Tuning a minibinder against a bacterial Rrf2 regulator

The target was a bacterial transcriptional regulator of the Rrf2 family. The site lay on its N-terminal helix, a nearby loop and the helices flanking that loop, a surface of mixed hydrophobic, polar and positively charged side chains.

Target sequence: MKVSTKGRYGLRIMVELAVHHGSGPVQVTTIAQNQQLPGKYIHVLVGGLKAAGLVTAVRGPNGGIELAREPRSITPLDVVEALEGRISAADCTLDPALCGRAADCVTRDVWCELAAAMETALRRHTLADLAERIKAGGGAAYVI

Starting minibinder, 64 residues: SEEEQKRQLEAVMEQVAVVKQKVDFGSKDQKAAFQALLQRVNELLDAGDYAGLQRLADELKAAQ

A model of the two together, with the target as the first chain:
Amino acid sequence: MKVSTKGRYGLRIMVELAVHHGSGPVQVTTIAQNQQLPGKYIHVLVGGLKAAGLVTAVRGPNGGIELAREPRSITPLDVVEALEGRISAADCTLDPALCGRAADCVTRDVWCELAAAMETALRRHTLADLAERIKAGGGAAYVI
Amino acid sequence: SEEEQKRQLEAVMEQVAVVKQKVDFGSKDQKAAFQALLQRVNELLDAGDYAGLQRLADELKAAQ
């Protein structure tokens, strides 16, 4: 199990928006250049992030994308769940009724523990924390 | 289906990530090729050509 490419790129976009928070919307072309991503792909990810209430789009020549909430109120877990859905180590961790056999029920606890550990890790810091670390590193996040 | 299209897009973006790692330390020609790859993904997405995205992902994986 791994965090998908969608979740990883979504988090990078959100952290860049957090770095620029308070400085106005960030254009998709700027995000595409900084993150080295196809602009059309960024539009796909922004659609999911907007639907989750994490970003807003500002139209017009001075428009772009900006956070819909304070960076300190947004976690990587929020971003991953917006783009990927609830974190799961196995299908049955999402729906206990899917445990069809006793062995599946016994091992379910192991996968639930893994999912909980991932959620804990993704909730540990906020986007404000991550943006602060990037700014302290001199803006090298453009590369990463 | 929508789920298949998501998998096809994810497949190509995974290979884009692999290529990007190599380009960070690569030649001017490799960096130009990476920009062309990003443009190609844009074109396929704009056209809704998810089968094309999957073929591109397969080609990139084979070229490792």

Every structure and every verdict on binding here came from computation, not measurement.

The starting binder met the site with two helices. On the first, Leu9 and Met13 lay around target Tyr41, Glu10 and Glu14 made polar contacts near the target's N-terminus, and Lys20 reached target Gln36. The second, from binder Gln35 to Asp46, ran along the target from Gln36 to Tyr41. Each variant was built on the best design so far, called the baseline, and compared with it.

1. With D24N, the complex was predicted to form more readily. Binder position 24 sat in the loop between the helices, and neither aspartate nor asparagine held a lasting contact with the target. Nearby, however, binder Lys20 gained a hydrogen bond to the backbone of target Gln35. Removing a negative charge may have freed the lysine to turn toward the target, which would make the benefit indirect. D24N joined the baseline.

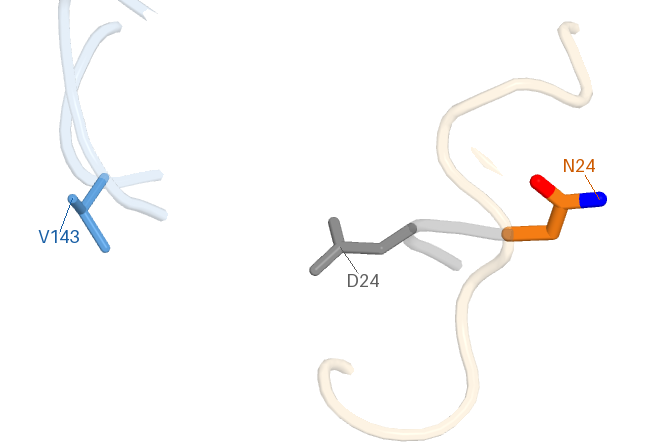
D24N, with the old side chain in gray, the new one in orange and target Val143 in blue. These views use one predicted model apiece and draw its polar contacts as dashes; some don't hold up in repeat predictions, and the text doesn't count them.

2. Variant F25L had about the same predicted affinity as the baseline. Phe25, in the binder's loop, only grazed target Gln36, and leucine made no consistent contact. So marginal a touch was apparently worth little, and the aromatic ring could be exchanged for a smaller hydrophobic group without penalty or gain. The change was not kept.

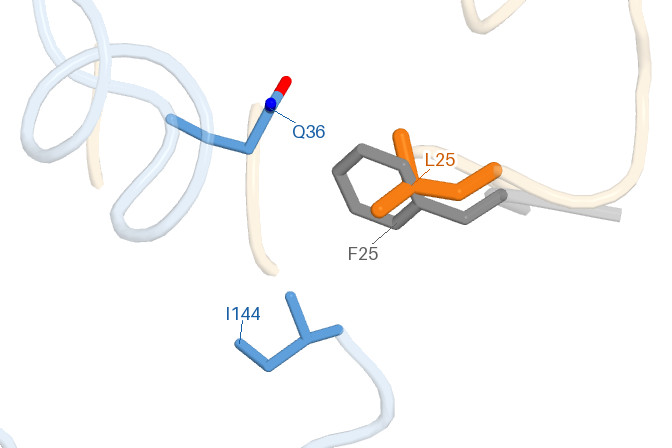
F25L, shown with target Gln36 and Ile144.

3. The modelled interface for D46R was far worse than that of the baseline. Asp46, on the binder's second helix, had formed a salt bridge with target Lys40. Arginine still lay against that lysine, but now brought two positive charges together, and binder Met13 also lost contact with target Tyr9. Turning attraction into repulsion was the likeliest cause of the drop. Asp46 stayed.

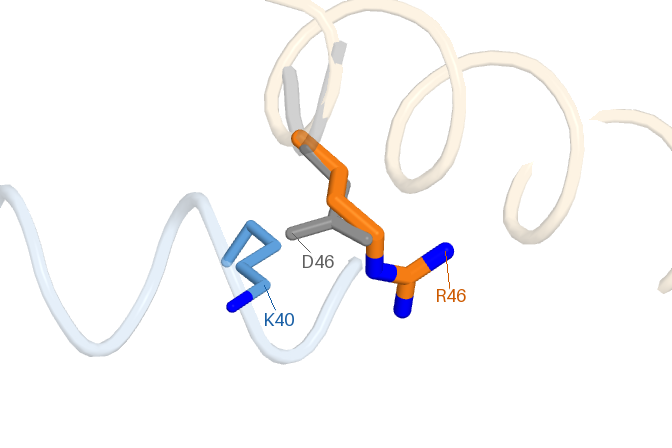
D46R, shown with target Lys40.

4. With G26N, the complex was expected to form about as readily as before. Neither residue at this binder loop position engaged the target in a sustained way. Binder Met13 again lost contact with target Tyr9, this time without evident cost, which supported charge as the explanation for D46R. The baseline was unchanged.

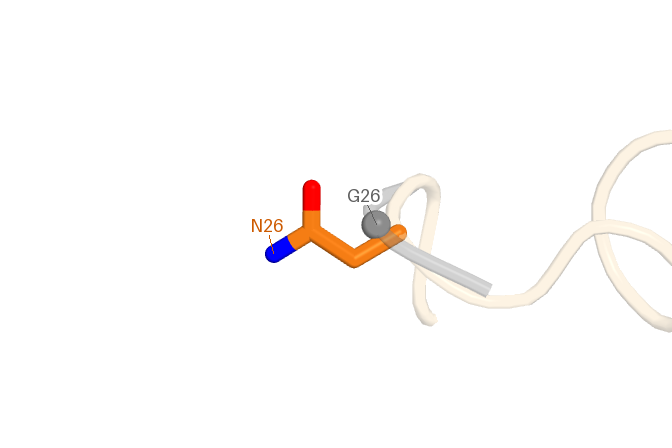
G26N, with no target residue near enough to be drawn.

5. Variant M13H had far lower predicted affinity than the baseline. Met13, on the binder's first helix, had nestled among target Tyr9, Pro38 and Tyr41. With histidine, the binder could not be placed reliably on the target, so there were no new contacts to interpret. A rigid, polar ring plausibly could not follow a surface that suited methionine's long, flexible, nonpolar chain. The change was discarded.

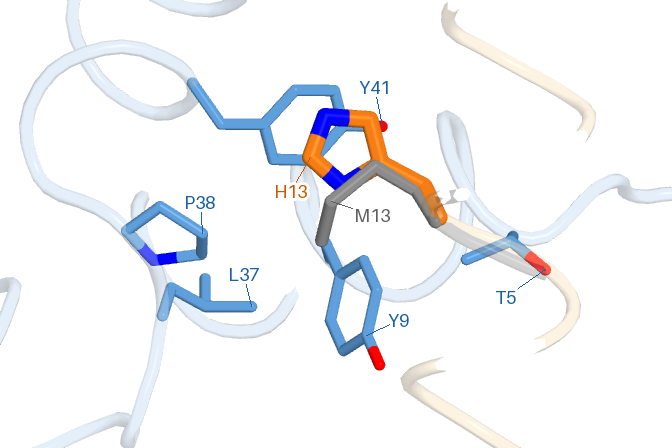
M13H laid onto the earlier design's pose, with target Thr5, Tyr9, Leu37, Pro38 and Tyr41.

6. For L38D, the computed interface was worse than the baseline's. Leu38, on the binder's second helix, had covered target Gln36, Leu37 and Pro38, whereas aspartate reached only the last two. Binder Gln35 lost its hydrogen bond to target Gln36, and binder Lys20 moved its hydrogen bond from the backbone of target Gln35 to that of Gln36. A carboxylate pressed against nonpolar groups gives up water without gaining a partner, which probably added to the cost. Leu38 was retained.

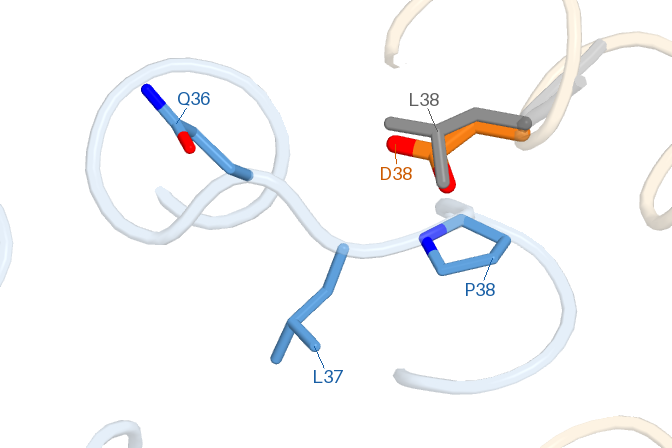
L38D, shown with target Gln36, Leu37 and Pro38.

7. With Q35R, the complex was predicted to form less readily. Gln35 of the binder's second helix had made a hydrogen bond to target Gln36, while arginine found no stable partner. Arginine can also form hydrogen bonds, but it is longer, charged and only a donor, so it may have been unable to reproduce the pairing. The baseline kept glutamine.

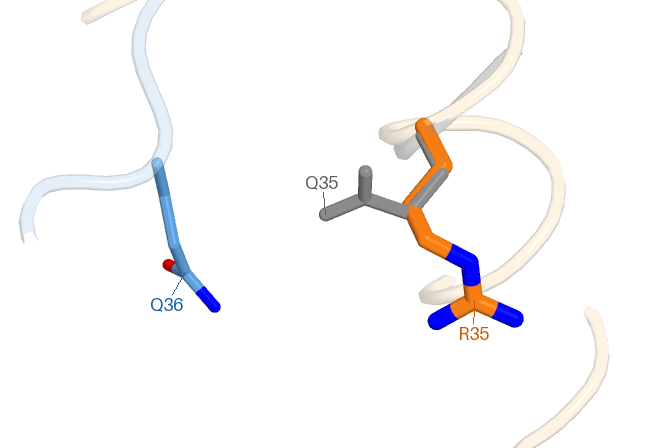
Binder change Q35R, shown with target Gln36.

8. Variant L45M had higher predicted affinity than the baseline. Both leucine and methionine, on the binder's second helix, rested against target Lys40 and Tyr41, so the contacts alone did not explain the gain. Methionine is unbranched and more flexible, and may have fitted the lysine's hydrocarbon stem and the tyrosine ring more closely. The baseline now carried D24N+L45M.

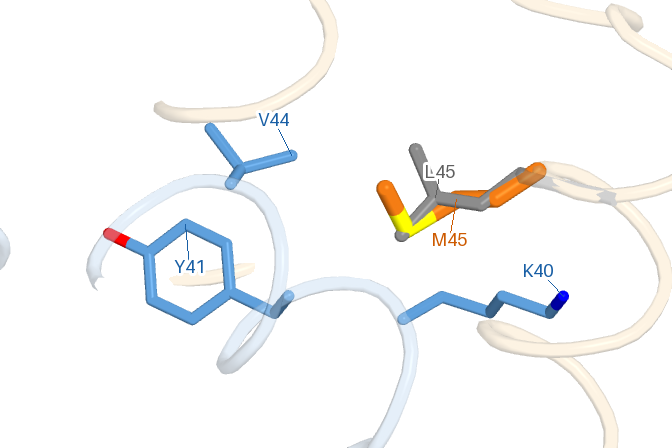
L45M, shown with target Lys40, Tyr41 and Val44.

9. The modelled interface for A17D was better than that of the baseline. Ala17, on the binder's first helix, had scarcely reached target Arg8 and Tyr9. Aspartate formed a salt bridge with Arg8 and a hydrogen bond to Tyr9, and lay against both that tyrosine and target Thr5. Unlike the aspartate tried at binder position 38, this one had an opposite charge and a hydrogen bond donor within reach, which probably repaid the cost of leaving water. The baseline became D24N+L45M+A17D.

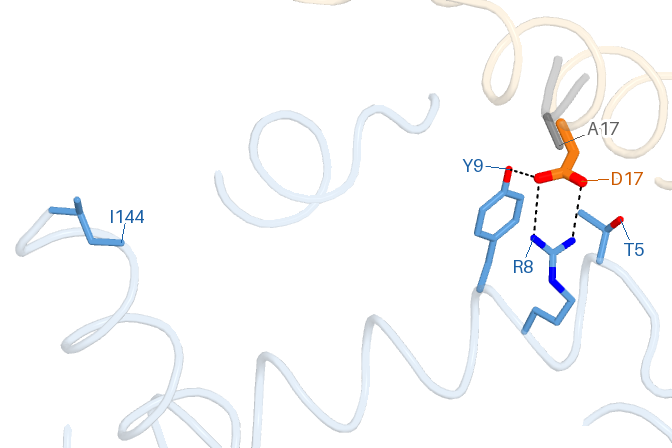
A17D, shown with target Thr5, Arg8, Tyr9 and Ile144.

10. With F34Y, the complex was expected to form about as readily as with the baseline. Phe34, on the binder's second helix, only brushed target Gln36. Tyrosine made fuller contact with that residue and added a hydrogen bond to its backbone. A new hydrogen bond need not bring a net gain, since it may simply replace bonds to water. The change was not adopted.

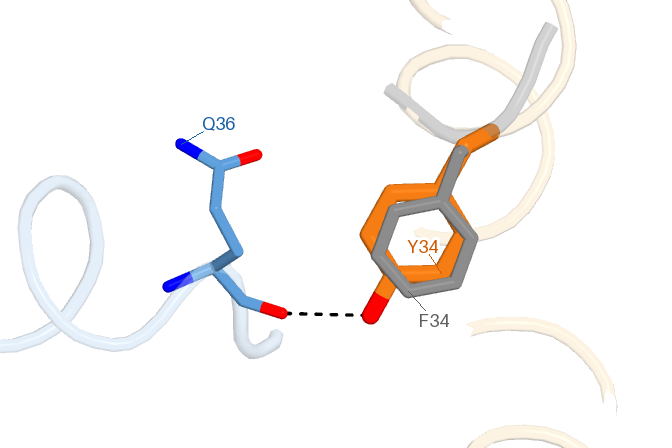
F34Y, shown with target Gln36.

11. Variant Q21N was similar to the baseline in predicted affinity. Gln21, on the binder's first helix, made a glancing contact with target Arg8, and asparagine, one carbon shorter, maintained none. The position seemed to lie at the fringe of the interface, where shortening a polar side chain mattered little. Gln21 remained.

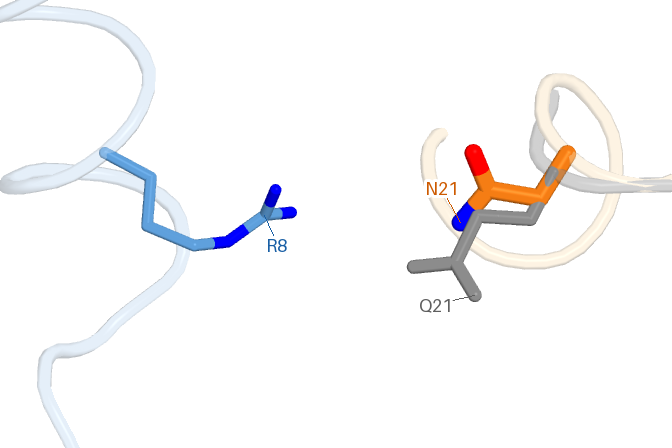
Q21N, shown with target Arg8.

12. For L9F, the computed interface was far worse than the baseline's. Leu9, on the binder's first helix, sat against target Tyr41 and Val44. Phenylalanine kept both and also reached target Lys40, while binder Glu14 gained hydrogen bonds to target Thr5. However, binder Met45 lost its packing against target Tyr41, as did binder Asp46 against target Lys40. The larger ring probably crowded these neighbours, costing more than the new contacts returned. The change was dropped.

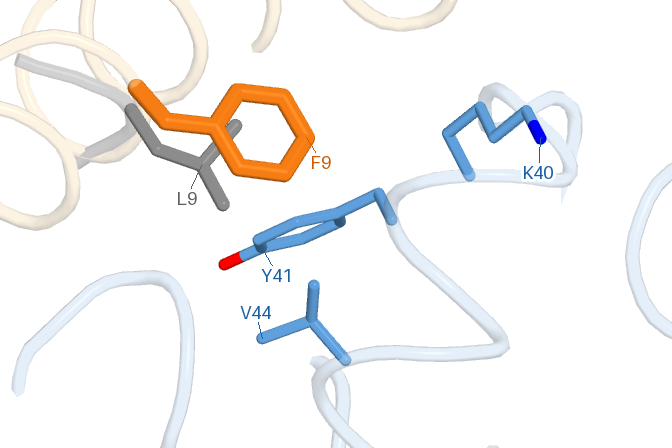
L9F, shown with target Lys40, Tyr41 and Val44.

13. With M13L, the complex was predicted to form far less readily. Leucine touched target Pro38 and Tyr41, just as binder Met13 did in the current baseline, but three surrounding packing contacts disappeared: binder Leu9 with target Val44, binder Asp17 with target Thr5, and binder Met45 with target Tyr41. Together with M13H, this suggested that the position needed methionine's slender shape, and that being hydrophobic was not enough. Met13 stayed.

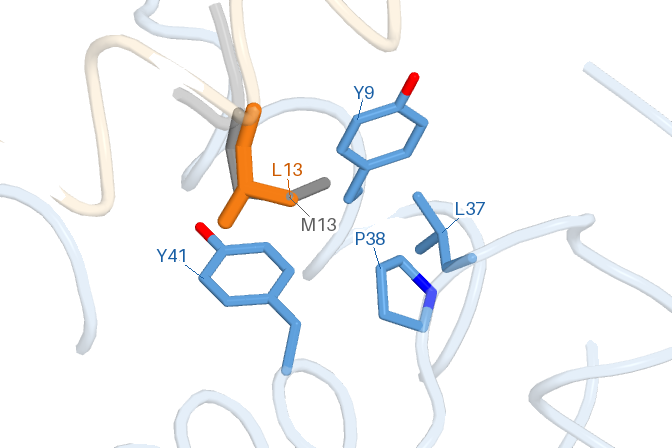
M13L, shown with target Tyr9, Leu37, Pro38 and Tyr41.

14. Variant L9V roughly matched the baseline in predicted affinity. Valine at binder position 9 kept the contact with target Tyr41 but gave up target Val44, while binder Glu10 newly settled against Tyr41, perhaps compensating. Read alongside L9F, the position appeared to tolerate a smaller aliphatic side chain much better than a larger aromatic one. The baseline kept Leu9.

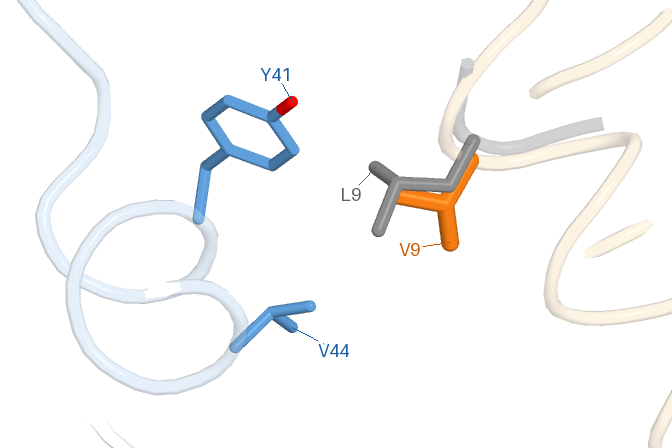
L9V, shown with target Tyr41 and Val44.

15. The modelled interface for V41F was worse than that of the baseline. Val41, on the binder's second helix, touched only target Pro38. Phenylalanine extended to target Tyr41 as well, and binder Met13 regained target Tyr9, but binder Met45 lost its contact with Tyr41. As with L9F, the added ring seemed to compete for a surface that was already covered. The change was set aside.

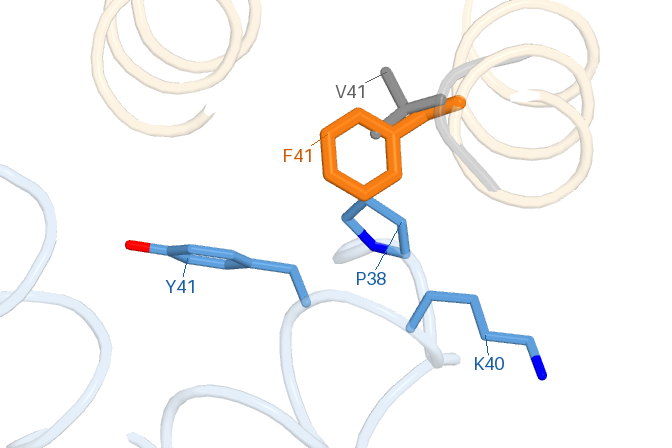
V41F, shown with target Pro38, Lys40 and Tyr41.

16. With V41W, the complex was expected to form far less readily. Tryptophan spread over target Leu37, Pro38 and Tyr41, where valine had met only the proline. Binder Met13 left Pro38 and picked up target Thr5, Tyr9 and Leu37, binder Leu38 lost Leu37, and binder Gln35 lost its hydrogen bond to target Gln36. The penalty grew from phenylalanine to tryptophan, pointing to limited room at this position. Val41 was retained.

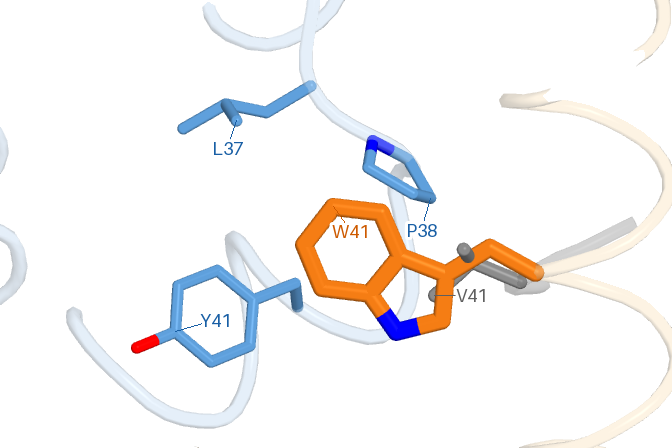
V41W, shown with target Leu37, Pro38 and Tyr41.

17. Variant F34Q had far lower predicted affinity than the baseline. No trustworthy arrangement of the complex emerged, and the faint contact between binder Phe34 and target Gln36 could not account for so large a loss. Since tyrosine had been tolerated, an aromatic ring here may have supported the binder's own fold, holding the helices in position. The change was rejected.

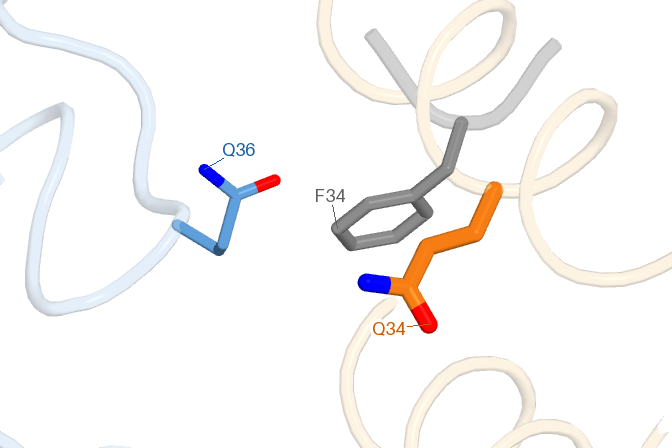
F34Q, shown with target Gln36.

18. For N42T, the computed interface was worse than the baseline's. Asn42, on the binder's second helix, lay against target Pro38 and Lys40 and made hydrogen bonds to the backbone of target Gly39 and Lys40. Threonine merely skimmed Pro38 and Lys40 without those bonds, and binder Met45 lost target Tyr41. Backbone NH groups at the start of a helix often lack partners, and the shorter, branched threonine probably could not reach them as asparagine did. Asn42 stayed.

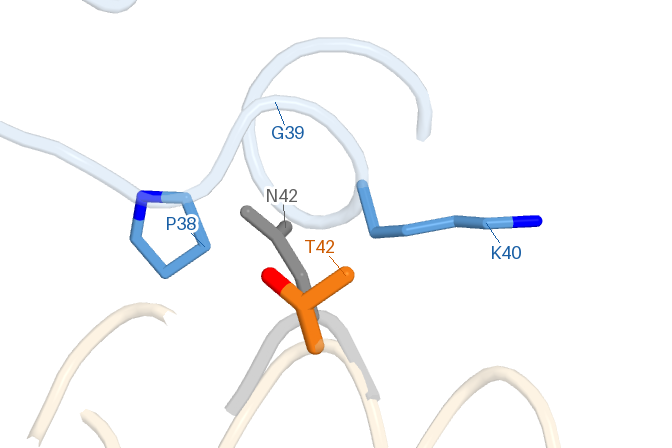
N42T, shown with target Pro38, Gly39 and Lys40.

The best design overall was A17D+D24N+L45M. It was predicted to bind far better than the starting minibinder, and its interface was modelled with confidence.

Final sequence: SEEEQKRQLEAVMEQVDVVKQKVNFGSKDQKAAFQALLQRVNELMDAGDYAGLQRLADELKAAQ

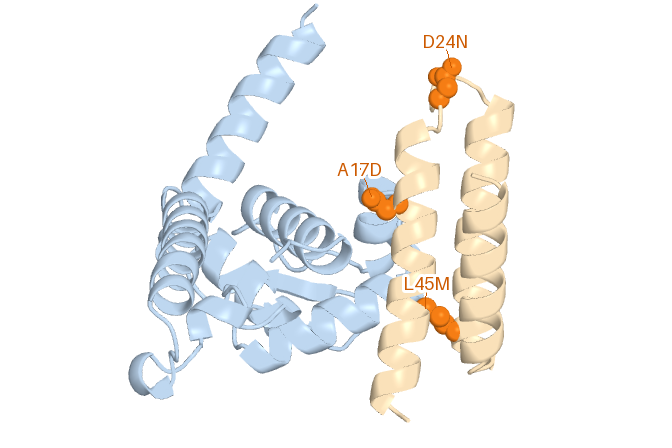
The whole final complex, with the target in pale blue, the binder in pale orange and the side chains changed by A17D+D24N+L45M as orange spheres.

Against this target, the predictions favored a closely fitted hydrophobic patch around target Pro38 and Tyr41. On the binder, that meant methionine at positions 13 and 45, leucine at 38, a compact valine at 41, and leucine or valine at 9.

Around that patch, they favored polar side chains with specific partners. Binder Asp17 paired with target Arg8 and Tyr9, binder Asp46 with target Lys40, binder Asn42 with the target backbone at Gly39 and Lys40, and binder Gln35 with target Gln36. In the final model, binder Glu10 also formed a salt bridge with target Lys6, and binder Lys20 bonded to the backbone of target Gln35 despite lying near the like charge of target Arg12, though neither binder position was varied. Away from the main contacts, neutral asparagine was preferred to aspartate at binder position 24, and an aromatic ring to glutamine at 34, while the changes tried at 21, 25 and 26 made little difference.

The predictions disfavored a positive charge facing target Lys40, a carboxylate at binder position 38, aromatic bulk at 9 or 41, histidine or leucine at 13, and replacements that gave up the hydrogen bonds at 35 or 42. A side chain that gained contacts while displacing its neighbours fared worse than a smaller one that left the surrounding fit intact.